# A Nanobody on the Helices of MntR

MntR is a manganese-responsive transcriptional regulator, here from Pseudomonadota. The site examined is a helical surface that mixes charged, polar and hydrophobic side chains.

Target sequence, possibly one domain of the protein: MTKNEEVLSSNLACFKKKTNNLQGFIQVRAAHRRELIDDYIELIADLIQERGEARQVDLALRLGVTQPTVAKMLKKLIASSLIKHKRYCGVSLTKQGRQLAYENHIRHKIVKTFLIDLGINKKIAQRDAEGIEHHVSNETLLAFIQFSKRFNK

Starting nanobody: EVQLVESGGGVVQPGGSLRLSCAASGFYIEFFALYWYRQAAGIERELIASIPNEEEIDYVDSVKGRFTISRDNSENTMYLQMNSLRAEDTGLYYCAARLAVFTTYSDDGPAYWGQGTLVTVSS

The two are predicted to dock like this:
């Protein structure tokens, strides 16, 4: 290799390492944003089931945040077609929003089942699944499912 | 190994009925969105019915009222009941699946496909 090729090769190696670290931070931040969206959608679904309606004031109370904070998130959810506005400061789930709520429950069940199959106590598995479920890839979830099926044969 | 295997295809007269089955192995169908596709000769494969979740079932207009998609999680099997069959229903029928997570954040199609079962509607 010439000196220029050595320098370029060294710079490319450094760049690739830095890019990989940045990619990791991007993926974690995306997972945190999905987690927040998921929390709102799950709560909206729960309130509708419990009370027949999901109102901004109830969301703020349950989440422990201000109503303006809730209003900002609801605007994002409406823009993402996950919820729609209803009278009297209420919201409802769209078909897409209901699908997301369903997918959140499935994701939770996959992770919890895997943790129980590893021998984790049921209460701890429930809590840890809630912490893990928003931060795993599709590939990892598939591996969890396949492990659990082999384990329970 | 993840597999989907269709069965129940065959030759049937117009107006007849068939029930297709899609048996899954290597995963629990409970965790998957499930689909039936159809491919007629010389035409691209088309989605005809889906169960994206336990409560919502979708059909294309051409089969609505005649076909019924269902799932049995305990048997790890999906079904397509086909009634009032027409010559236009002739084709290869595929079951397909994708994990029922991240579908809202992704436009990817099904990840798993069966090999197809042939349905022929002729007199």

Numbering runs sequentially along each chain rather than by an antibody scheme. Every structure here is predicted, and every judgment about binding is computed from such structures, with nothing measured.

At the start, the nanobody's CDR1 loop lies near MntR's I110 and I145, CDR2 near its Q99 and Y102, and CDR3 across its E103. Each step mutates the incumbent, the best design so far, and mutations carry forward only when their variant replaces it.

## The contact loops, from MntR's K149 to its R34

Step 1 is F27D/F32A, in CDR1. The binder's F27 grazes target I145 and K149, while F32 rests on target L142 and I145. The calculation strongly disfavors the pair. No reliable bound arrangement emerges, so there are no new contacts to inspect. Removing the rings may cost hydrophobic contact or unsettle the loop.

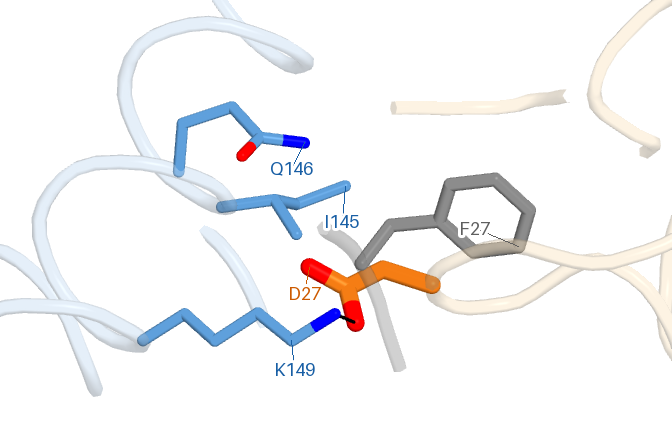
F27D beside target I145, Q146 and K149, with the old side chain gray, the new one orange and target residues blue. Here and below, any dashes link polar atoms that lie close in one sampled model; some don't hold up in repeat predictions, and the text doesn't count them.

Step 2, F31Y/E56N/F102D, alters every loop. F31 sits against target I106, K109, I110 and I145, and E56 forms a salt bridge with target R98. F102 touches target N138 and hydrogen-bonds through its backbone to target E103. The variant is favored and becomes the incumbent.

Y31 keeps the same neighbors, N56 trades the salt bridge for contact with target K95 and a hydrogen bond to target Q99, and the binder's E54 leaves target Y102. D102 retains the backbone bond and adds salt bridges to target R34 and R107. That charge pairing is a plausible source of the gain, though this step does not isolate it.

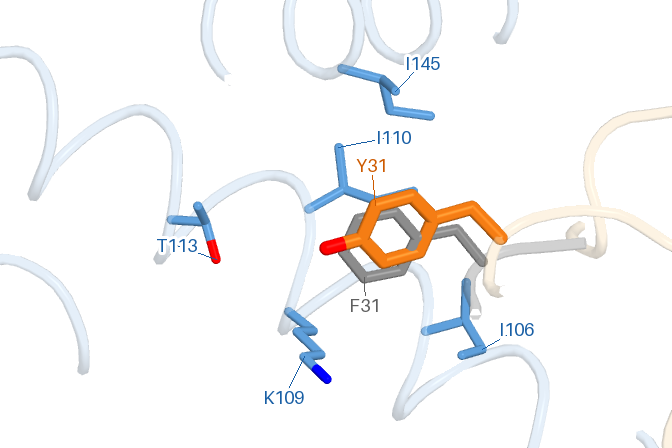
F31Y among target I106, K109, I110, T113 and I145.

In step 3, G26A/L99F, the original glycine skims target Q146 and K149, and the leucine lies on target N138, L141 and L142. The calculation is essentially indifferent, so the incumbent stays. F99 additionally reaches target I110 and I145, but the binder's V101 loses target L141. The larger side chain may simply redistribute the packing.

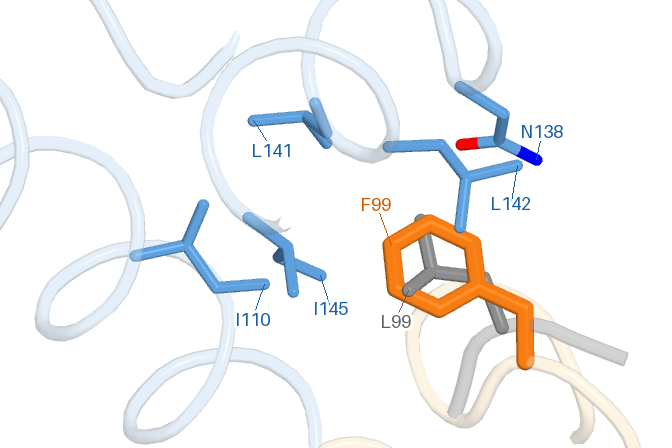
L99F with target I110, N138, L141, L142 and I145.

Step 4 introduces F27Y/D102R. F27 has only glancing contact with target K149, whereas D102 pairs with target R34 and R107. This combination is disfavored. Y27 settles on target I145 and Q146, and R102 finds a salt bridge to target D38 and contact with target L100. However, R102 also lies close to the positive R34 of MntR, and the binder's T103 loses its side-chain bond to target E103. Charge repulsion probably contributes.

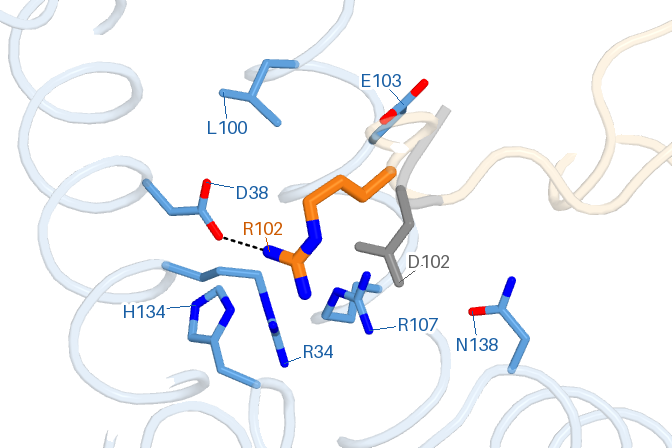
D102R with target R34, D38, L100, E103, R107, H134 and N138.

Step 5, F32W, enlarges the ring that rests on target L142. The calculation disfavors it. W32 still meets only that leucine. Elsewhere, the binder's G26 gains a backbone bond to target K149, Y28 loses contact with that lysine, and D102 loses its bridge to target R107. The bulkier ring may shift the binder without finding new partners of its own.

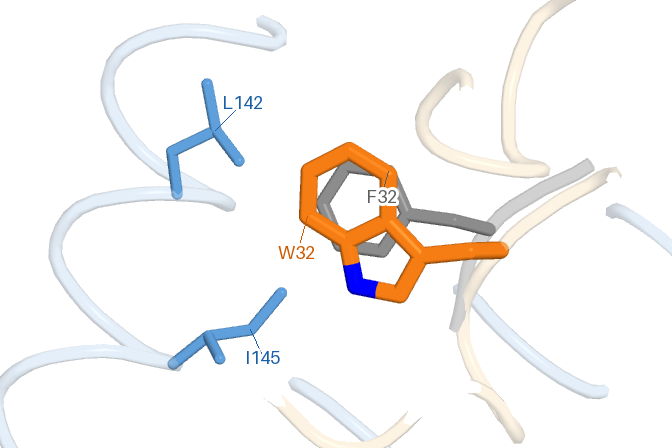
F32W next to target L142 and I145.

Step 6 is F32Y/Y105L. F32 leans on target L142, while Y105 lies against target R34 and L100 and hydrogen-bonds to target D38. The result is disfavored. Y32 now only brushes target L142, L105 scarcely reaches target R34, and the binder's L99 loses target N138 and L141. Looser packing seems to be the cost, though either mutation could be responsible.

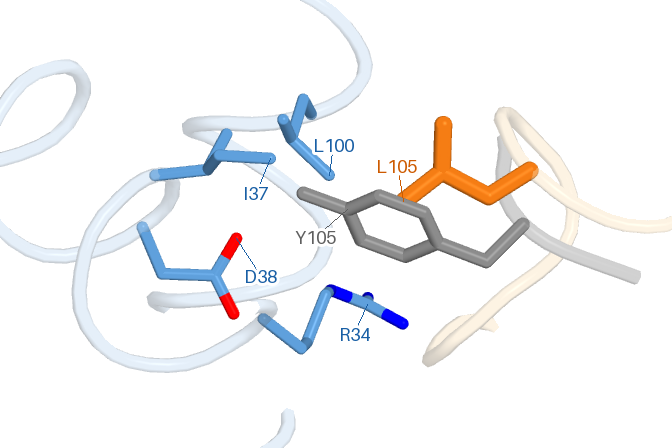
Y105L with target R34, I37, D38 and L100.

Step 7, G26R/Y31R, places arginines in CDR1. G26 is at the fringe of target Q146 and K149, and Y31 covers target I106, K109, I110 and I145. The variant is heavily disfavored. The calculation cannot place it on MntR with confidence. A positive charge at binder position 31 would plausibly fit poorly among isoleucines and a lysine, but losing the flexible glycine may matter too.

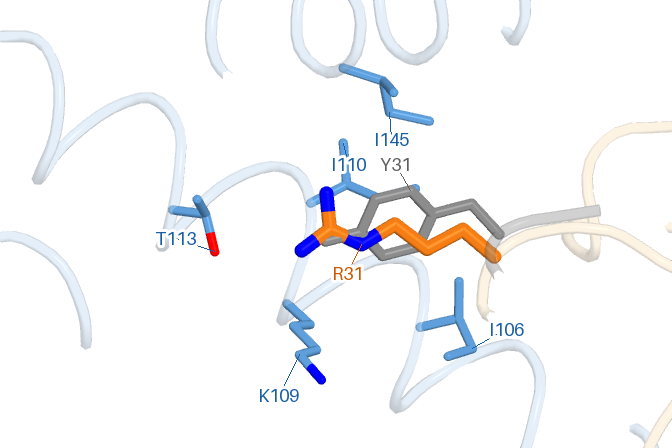
Y31R among target I106, K109, I110, T113 and I145.

## MntR's E103 and the neighboring hydrophobic patch

Step 8 makes the single mutation T103V. The binder's threonine presses against target E103 and hydrogen-bonds to it through both backbone and hydroxyl. Valine is favored by the calculation and carries forward. Only the backbone bond remains, so the contacts alone do not explain the gain. Valine keeps threonine's branched shape, and perhaps the hydroxyl's bond does not repay the cost of shedding water.

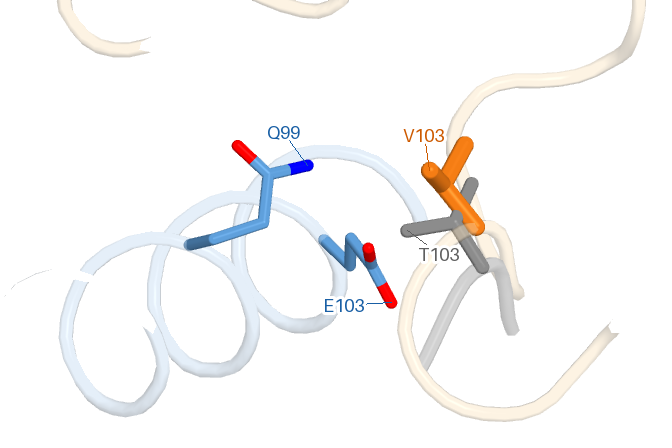
T103V beside target Q99 and E103.

Step 9, F32R/V103A, changes the ring on target L142 and the valine whose backbone holds target E103. The calculation disfavors it by a wide margin and yields no dependable complex. A charge facing leucine and the loss of a branched side chain are both possible causes.

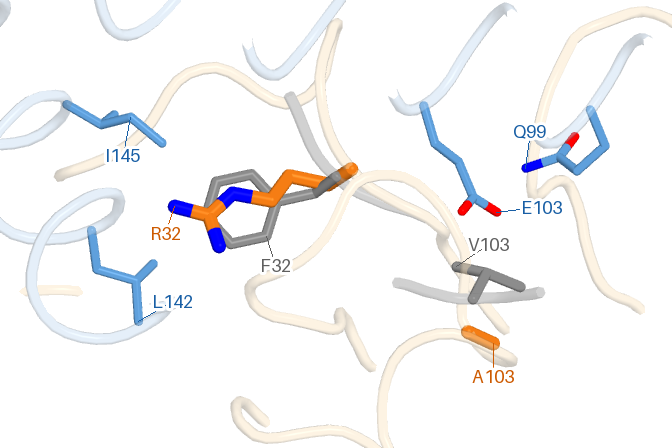
F32R/V103A overlaid on the incumbent's pose, with target Q99, E103, L142 and I145.

Step 10 is V103S/T104S. Both original residues bond to target E103 through their backbones, and T104 also uses its hydroxyl there while touching target Q96. The serines are disfavored. Each bonds to target E103 by backbone and side chain, but contact with target Q96 disappears, as does the backbone bond from the binder's V101 to target R107. Branched side chains may support this loop in a way that hydroxyls cannot replace.

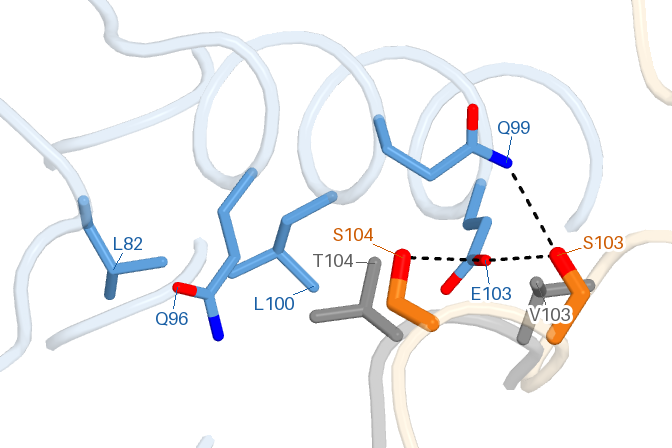
V103S/T104S with target L82, Q96, Q99, L100 and E103.

Step 11, T104Y, puts a ring in place of the threonine that touches target Q96 and bonds to target E103. It is neither favored nor disfavored, and T104 stays. Y104 keeps the backbone bond and spreads over target L82, Q96 and L100, while Y105 gains a bond to target D38. These additions may roughly offset the lost hydroxyl bond to the glutamate.

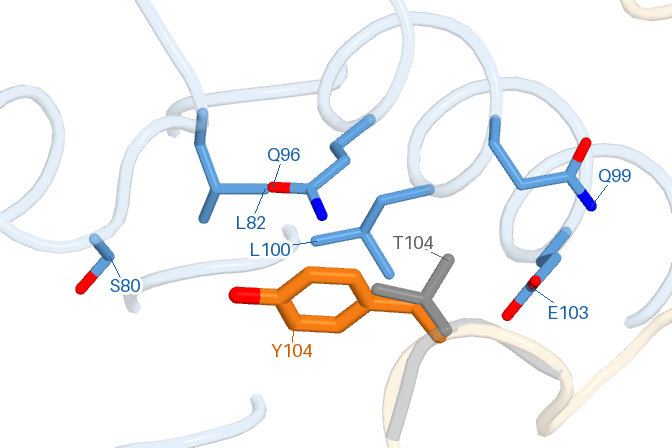
T104Y with target S80, L82, Q96, Q99, L100 and E103.

Step 12 combines L99Y/V101H. L99 contacts target N138, L141 and L142, and V101 rests on target R107 and L141, with a backbone bond to the arginine. The pair is strongly disfavored. With no trustworthy placement to examine, one can only suspect that larger, more polar side chains fit badly around MntR's L141.

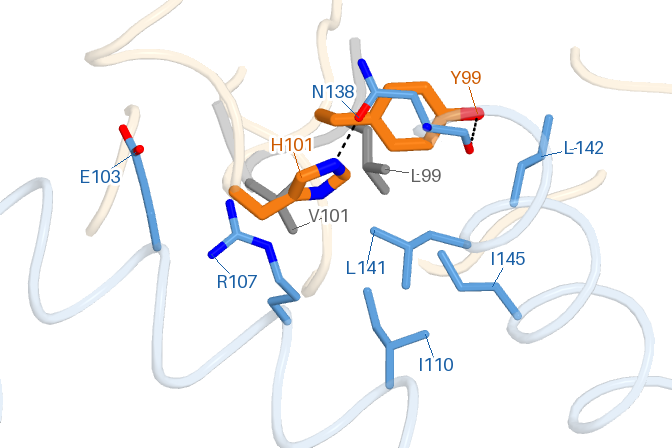
L99Y/V101H with target E103, R107, I110, N138, L141, L142 and I145.

## The CDR2 contact and MntR's charged residues

In step 13, P52I/Y105R, the proline makes slight contact with target Q99 and Y102, and the tyrosine lies on target R34 and L100. The calculation favors the variant, making it the incumbent. I52 packs more fully against target Q99 and Y102, while R105 keeps target L100 and forms a salt bridge with target D38. Target Q99 gains a hydrogen bond from the binder's T104 and loses the one from N53. Either the fuller packing or the new charge pair could account for the improvement.

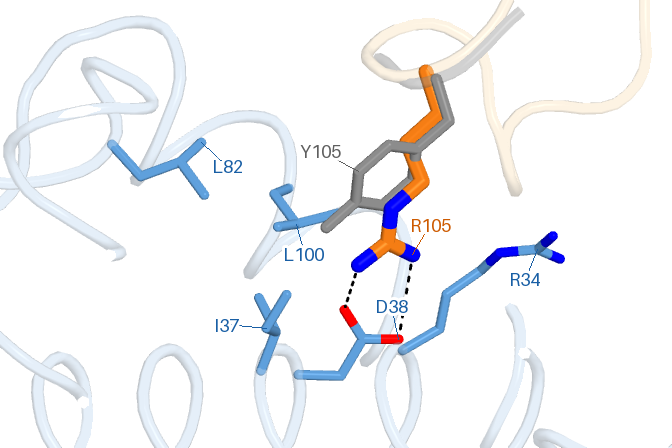
Y105R with target R34, I37, D38, L82 and L100.

Step 14, Y28D/N56Q, replaces a tyrosine lying against target K149 and an asparagine touching target Q99. It is favored, and both mutations are kept. D28 makes a salt bridge with target K149, and the longer Q56 reaches target K95 as well as Q99. Charge complementarity and added reach are both reasonable explanations, and their shares are unknown.

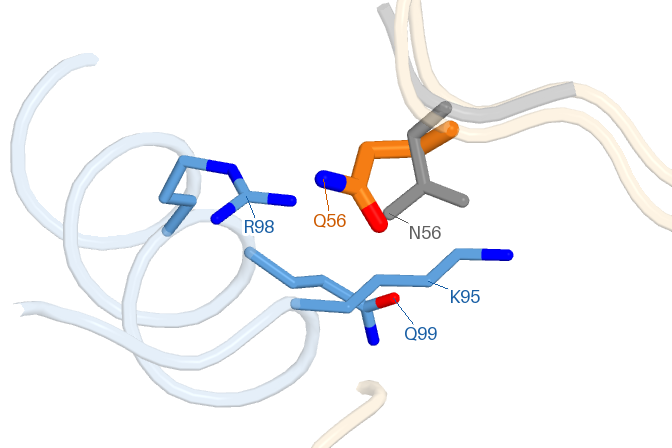
N56Q beside target K95, R98 and Q99.

Step 15 is I52Y/L99I. I52 sits on target Q99 and Y102, and L99 on target N138 and L141. The calculation disfavors the change. Y52 gains a backbone bond to target Y102 but leaves target Q99, and I99 adds target I110, L142 and I145. D102 recovers its bridge to target R107, while the binder's Q56, V101 and T104 lose interactions with target K95, R107 and Q99, respectively. These mixed changes offer no clear explanation.

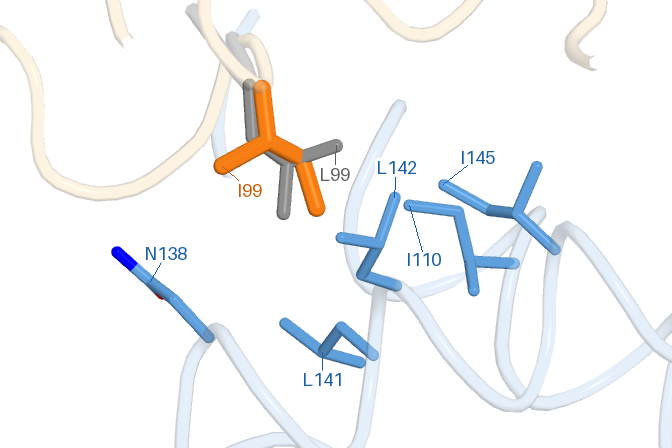
L99I with target I110, N138, L141, L142 and I145.

Step 16, D102K, reverses the charge of a residue that, in the incumbent, hydrogen-bonds to target N138. This single mutation is sharply disfavored. K102 makes a backbone bond to target E103 but sits near target R34, and the binder's V101 and V103 lose their backbone bonds to MntR. As with arginine in step 4, repulsion probably disturbs the loop.

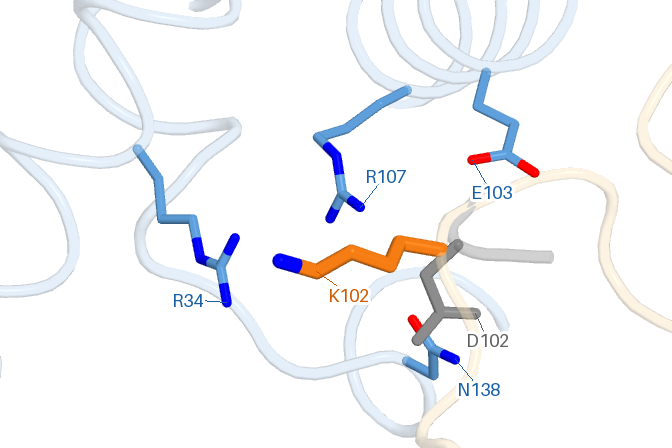
D102K with target R34, E103, R107 and N138.

Step 17 is R105P. The arginine bridges to target D38 and rests on target L100 and R34, close to the latter's like charge. Proline is disfavored by the calculation. It makes no lasting contact with MntR, T104 loses its side-chain bond to target E103, and Q56 leaves target K95. Proline probably lacks the reach needed here and may also constrain the backbone.

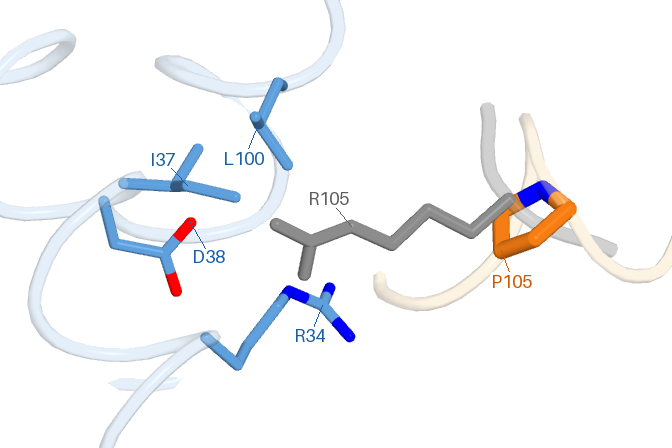
R105P with target R34, I37, D38 and L100.

## The interface as a whole

The best design is the incumbent from step 14, carrying Y28D/F31Y/P52I/E56Q/F102D/T103V/Y105R. The calculation favors it greatly over the start, although its predicted interface is only moderately confident.

Final nanobody: EVQLVESGGGVVQPGGSLRLSCAASGFDIEYFALYWYRQAAGIERELIASIINEEQIDYVDSVKGRFTISRDNSENTMYLQMNSLRAEDTGLYYCAARLAVDVTRSDDGPAYWGQGTLVTVSS

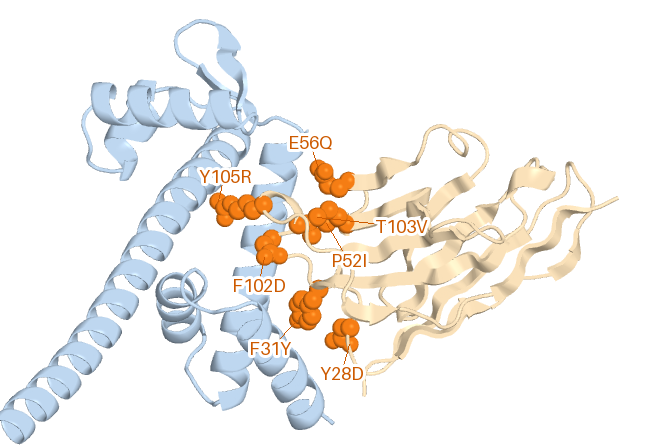
The whole final complex, with MntR pale blue, the nanobody pale orange and side chains that differ from the start as orange spheres.

The predictions favor a binder that covers MntR's hydrophobic patch with the rings of Y31 and F32 and the aliphatic L99 and V101. Around that patch and along the helices, the binder's acidic D28, E30 and D58 pair with target K149, K109 and K95. In CDR2, I52 and Q56 supply packing around target Q99, though each arrives alongside another mutation.

In CDR3, the predictions favor aspartate at position 102, near target R34, R107 and N138, even though its salt bridges do not persist in every model. They prefer valine to threonine at 103, and accept threonine or tyrosine at 104, with both backbones bonded to target E103. Position 105 appears to suit a long side chain, such as arginine, that reaches target D38 and L100.

The clearest things to avoid, judging from single mutations, are a positive charge at binder position 102, tryptophan at 32 and proline at 105. Combined mutations also suggest that predicted binding suffers when CDR1 loses the rings at 31 or 32, when 99 and 101 become large and polar, or when 103 and 104 shrink to serine.